Interviewer: The target is a DUF1311 domain-containing protein from Alphaproteobacteria.

Target sequence: MFEFVFALAVASATEDLALALRRPLVECSQHLTNDRARHNCLRDLLRDAERELDSALDNARQEAGEADLDSSGMFRAAEMLETAHQHWQTYRDAECARRGALMFVSEESRTDITLDCQVAMTRARASELESN

Starting minibinder: SFEEEQKKEIEKKIEKVESLIDKGKKEEAAEEYRKLYVDSLEKILAMKNREIRFSLLSKLEKIRKILNNN

Designer: Every structure and outcome here is computed, so the comparisons reflect predictions rather than measured affinities.

Interviewer: The first trial is Arg64Lys. The binder's Arg64 forms salt bridges with the target's Asp35 and Glu108. What happens?

Designer: It scores level with the start, which stays. Lysine keeps the Asp35 bridge but loses Glu108, and binder Asn68 loses a hydrogen bond. Those contacts seem dispensable here.

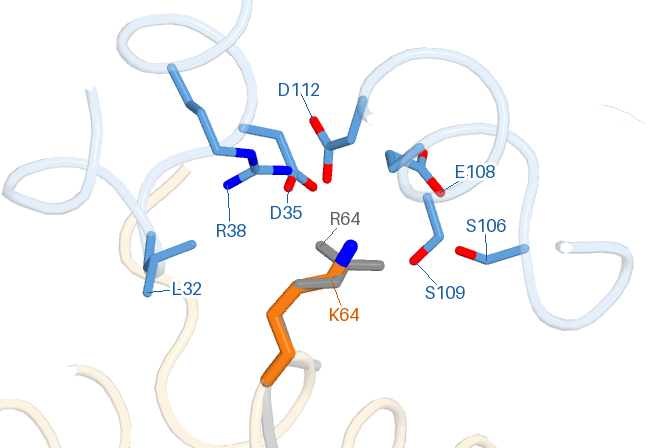
Arg64Lys, with the old side chain gray, the new one orange, and target residues including Asp35 and Glu108 blue. The close-ups each come from a single predicted structure, whose polar contacts are dashed; the text goes by what most predictions agree on, which may be fewer bonds.

Interviewer: How about Leu41Ile, Glu61Ser, Leu67Phe and Asn69Gln? Leu41 grazes target Leu25, Glu61 hydrogen-bonds to target Ser106 and Ser109, and the other two contact target Thr33.

Designer: That scores below the start, with no reliable placement on the target. Serine may be too short for those hydrogen bonds, but no replacement is isolated.

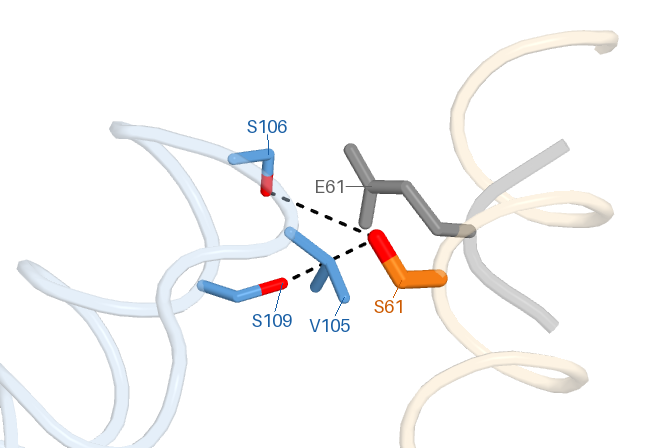
Glu61Ser beside target Val105, Ser106 and Ser109.

Interviewer: And Leu67Asn alone, where leucine rests against target Thr33?

Designer: It falls below the start, and its pose is uncertain. A smaller, polar side chain probably fails to supply leucine's nonpolar packing.

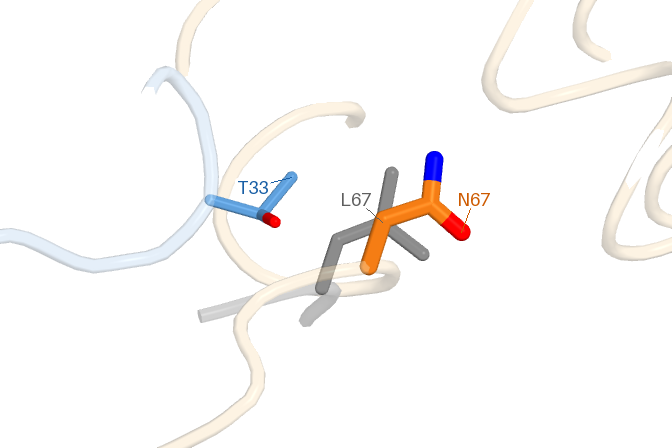
Leu67Asn beside target Thr33.

Interviewer: Next come Tyr33Phe, Tyr37Leu, Ala46Leu and Arg64Lys. Tyr33 brushes target Leu32 and Thr33, Tyr37 lies against Leu32, Ala46 has no consistent partner, and Arg64 makes its salt bridges.

Designer: The combination scores far below the start, without a dependable pose. Arg64Lys alone is tolerated, so suspicion falls on the others or their combination, perhaps the loss of the ring at 37.

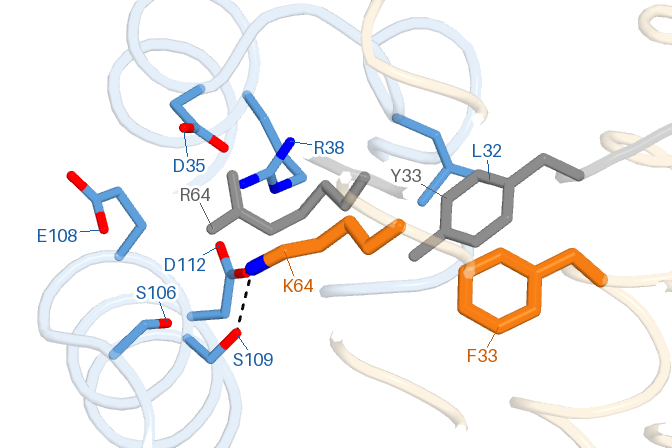
Arg64Lys and Tyr33Phe with target residues including Leu32, Asp35 and Glu108.

Interviewer: What about Glu61Lys? Besides bonding to the target's serines, this glutamate touches target Val105 and sits near the negative Glu108.

Designer: Far below the start, with no clear placement. A positive charge might suit Glu108, but lysine's side chain cannot accept hydrogen bonds, which the serines probably need.

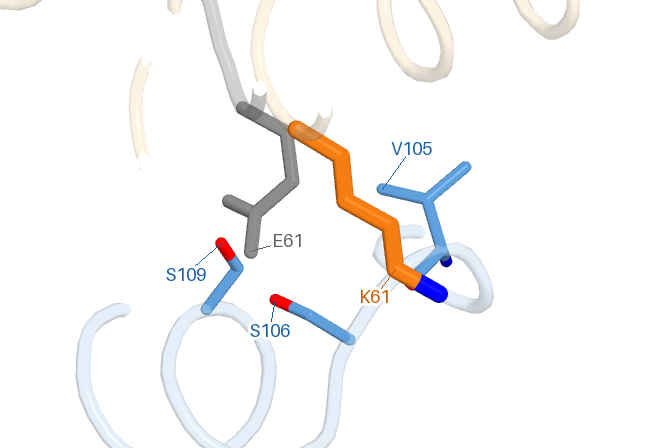
Glu61Lys with target Val105, Ser106 and Ser109.

Interviewer: Phe54Leu changes a residue in the binder's third helix that lies against target Phe104 and Val105. How does it fare?

Designer: It scores about the same and is not kept. Leucine still meets Phe104, so the binder's ring apparently adds little.

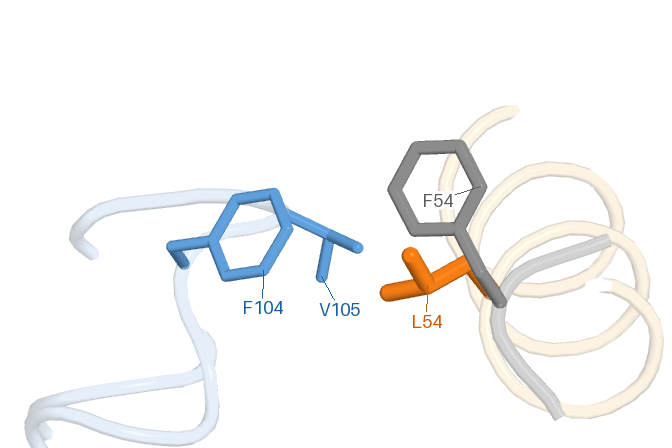
Phe54Leu beside target Phe104 and Val105.

Interviewer: And Ser58Phe with Asn68Lys? Ser58 skims target Val105, while Asn68 hydrogen-bonds to the backbone of target Asp35.

Designer: The pair is on a par with the start, which remains the best design so far. Phe58 hardly reaches Val105, Lys68 makes a salt bridge with Asp35, and binder Tyr33 settles against target Leu32. One polar contact may simply substitute for another.

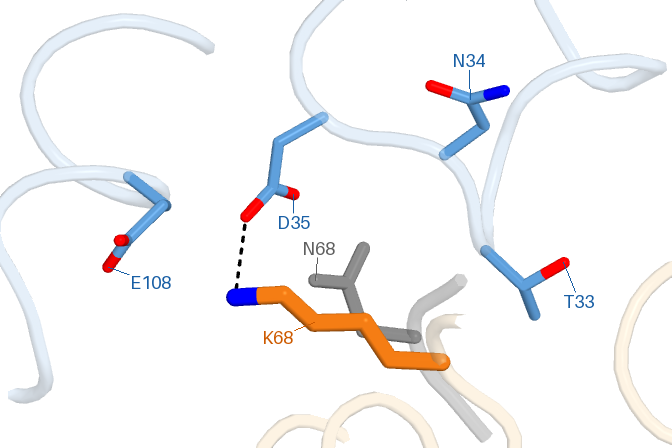
Asn68Lys near target Thr33, Asn34, Asp35 and Glu108.

Interviewer: What does Glu61Asp do, shortening the acid that bonds to target Ser106 and Ser109?

Designer: It scores far above the start and becomes the best design so far. Aspartate keeps both serine bonds without sitting close to target Glu108, plausibly easing repulsion. Binder Tyr33, Leu41 and Arg64 also gain packing against target Leu32, Leu25 and Asp35, respectively.

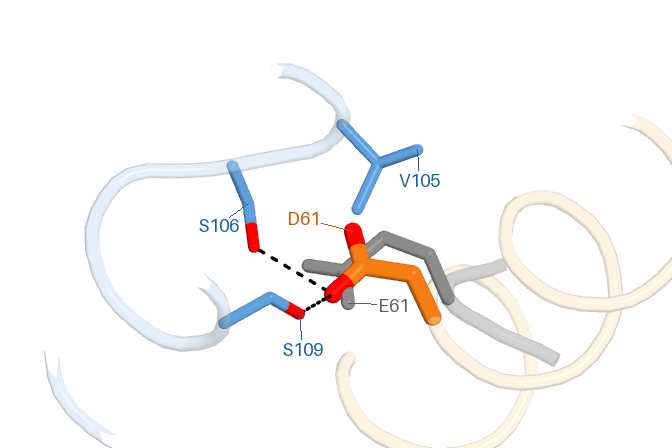
Glu61Asp with target Val105, Ser106 and Ser109.

Interviewer: Now Tyr37Phe, Arg50Ser, Phe54Asn and Asp61Glu. Tyr37 touches target Leu32, Arg50 has no stable contact, Phe54 meets target Phe104 and Val105, and Asp61 holds the serines.

Designer: This scores above the Asp61 design, and all four replacements carry forward. Phe37 adds target Leu25, Ser50 grazes Phe104, and Glu61 adds a bond to the backbone of target Ser106. Asn54 hydrogen-bonds to the target backbone at Leu102 and Phe104, while binder Arg53 also bonds to Leu102. These gains may outweigh giving up aspartate, though this trial cannot separate them.

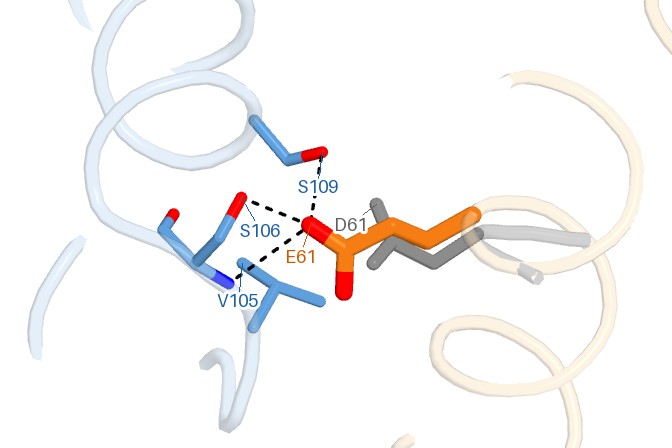
Asp61Glu beside target Val105, Ser106 and Ser109.

Interviewer: What of Arg34Ser, Phe37Glu, Arg53Met and Asn70His? Arg34 lies on target Ser29 and Leu32, Phe37 on target Leu25 and Leu32. Arg53 holds target Leu102 and Met103, and Asn70 skims target residues 33 to 36.

Designer: They land far below the best design so far, with no trustworthy pose. Placing a charge against leucines and removing Arg53's hydrogen bond are both plausible causes.

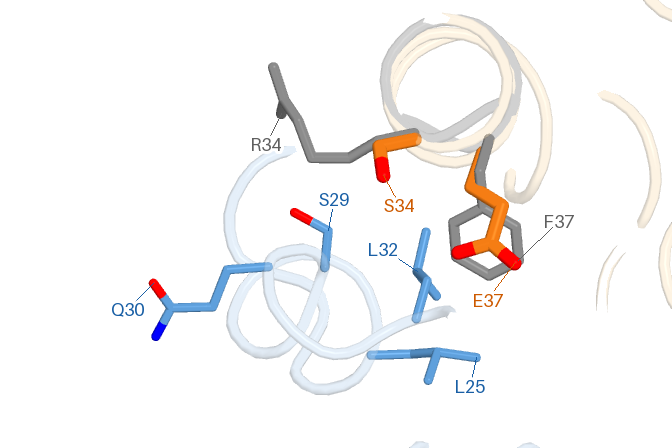
Phe37Glu and Arg34Ser laid onto the earlier design's pose, with target Leu25, Ser29, Gln30 and Leu32.

Interviewer: And Arg34Trp alone, at that contact with target Ser29 and Leu32?

Designer: It scores far below the best design so far. The binder adopts another pose, with tryptophan against target Ala9, Leu21 and Val26. The bulky ring may favor a competing hydrophobic patch.

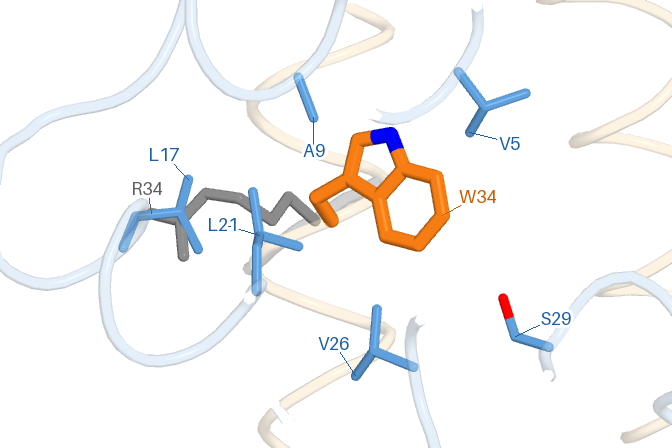
Arg34Trp, with the old binder laid onto the new pose, near target Ala9, Leu21 and Val26.

Interviewer: How about Asn54Leu with Leu67Glu? Asn54 bonds to the target's loop backbone, and Leu67 leans on target Thr33.

Designer: The result is far below the best design so far. Both new residues make only glancing contact, and binder Arg53 and Glu61 lose their backbone bonds. Leucine cannot reproduce the amide's hydrogen bonds, but either replacement could be responsible.

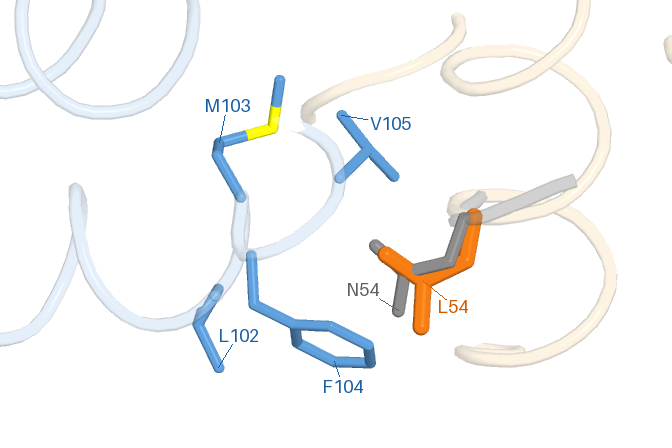
Asn54Leu beside target Leu102, Met103, Phe104 and Val105.

Interviewer: Glu42Tyr replaces the salt-bridge partner of target Arg23. What follows?

Designer: It scores about even, so Glu42 stays. Tyrosine lies against target Arg23, Val26 and Asp116, and hydrogen-bonds to Asp116 and the Leu25 backbone. That may just offset the lost bridge.

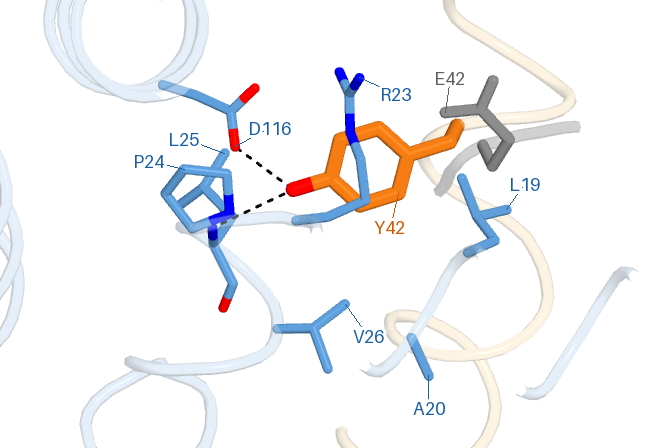
Glu42Tyr among target residues including Arg23, Leu25, Val26 and Asp116.

Interviewer: Consider Arg34Lys, Lys35Arg, Phe37Tyr and Asn69Lys. Arg34 and Phe37 share target Leu32, Lys35 has no regular partner, and Asn69 bonds backbone to backbone with target Thr33.

Designer: Together they score below the best design so far. The contacts are essentially unchanged and do not explain the drop.

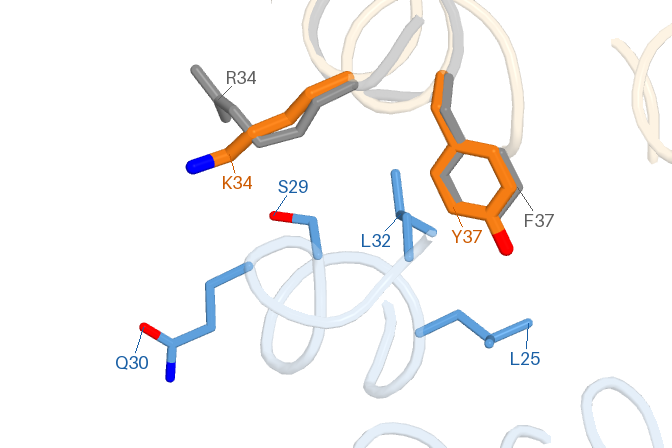
Arg34Lys and Phe37Tyr with target Leu25, Ser29, Gln30 and Leu32.

Interviewer: And Arg64Glu with Leu67Ile? Arg64 pairs with target Asp35 and Glu108 and bonds to Ser109, while Leu67 touches target Thr33.

Designer: That falls far below the best design so far. The pose changes, Glu64 bonds to target Ser29, and Ile67 has no lasting contact. Repulsion from the target's acids is a likely contributor, though isoleucine may also matter.

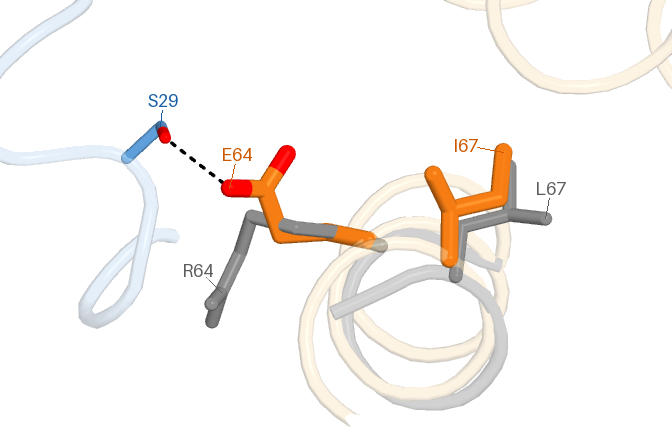
Arg64Glu and Leu67Ile, with the old binder laid onto the new pose and target Ser29 drawn.

Interviewer: What about Leu41Phe with Ser58Lys? Leu41 sits against target Arg23 and Leu25, and Ser58 has no persistent contact.

Designer: The pair scores above the best design so far and takes its place. Phe41 also reaches target Val26, as does binder Phe37, and Lys58 lies against target Phe104. Broader packing may explain the gain, which comes despite binder Glu42 losing its salt bridge. Neither replacement can take sole credit.

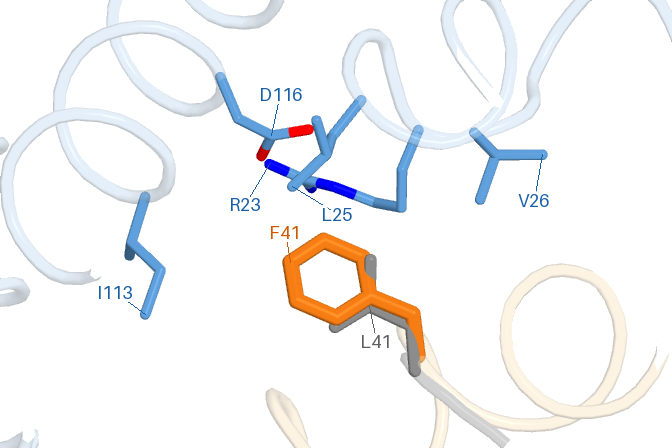
Leu41Phe among target residues including Arg23, Leu25 and Val26.

Interviewer: And Asn54Phe, where asparagine bonds to the backbone of target Leu102 and Phe104?

Designer: It scores far below the best design so far. The ring touches Phe104, but the hydrogen bonds disappear. This single replacement shows that Asn54 matters to the prediction, probably because its amide satisfies the loop's backbone groups.

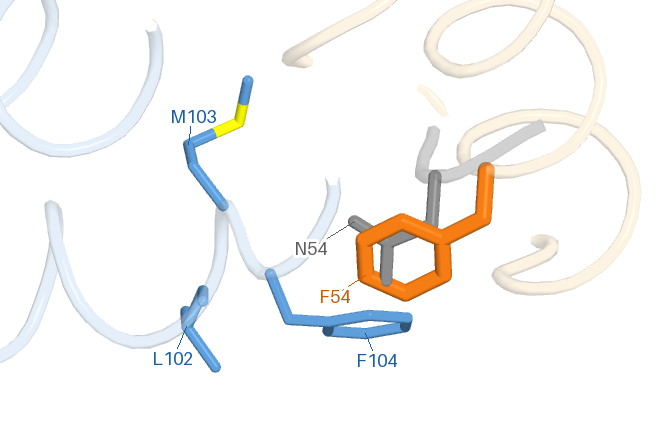
Asn54Phe beside target Leu102, Met103 and Phe104.

Interviewer: Which design is best overall?

Designer: The one carrying Tyr37Phe, Leu41Phe, Arg50Ser, Phe54Asn and Ser58Lys. It scores far above the start, with a confidently predicted interface.

Its sequence: SFEEEQKKEIEKKIEKVESLIDKGKKEEAAEEYRKLFVDSFEKILAMKNSEIRNSLLKKLEKIRKILNNN

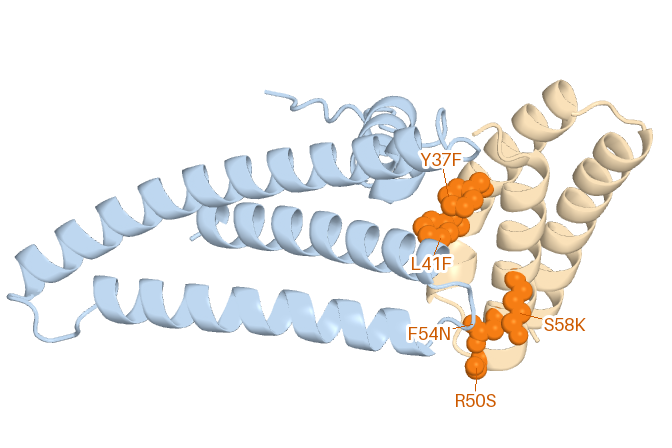
The whole final complex, with the target pale blue, the binder pale orange, and side chains that differ from the start as orange spheres.

Interviewer: What does this target want from a binder?

Designer: The predictions favor a hydrophobic face on the binder's second helix, with Phe37, Val38 and Phe41 covering target Leu25, Val26 and Leu32, and Arg34 alongside at target Ser29.

On the third helix, they favor polar partners: Arg53 and especially Asn54 for the target backbone around Leu102 and Phe104, flanked by packing from binder Leu57 and Lys58. Position 61 suits an acid for target Ser106 and Ser109, with aspartate ahead in the only isolated comparison to glutamate. Position 64 suits a positive charge facing target Asp35, and 67 a leucine against target Thr33.

The predictions disfavor lysine at 61, tryptophan at 34, asparagine at 67, and a hydrophobic residue in place of Asn54. Acids at 37, 64 and 67 also look unfavorable, though that evidence comes only from combined replacements.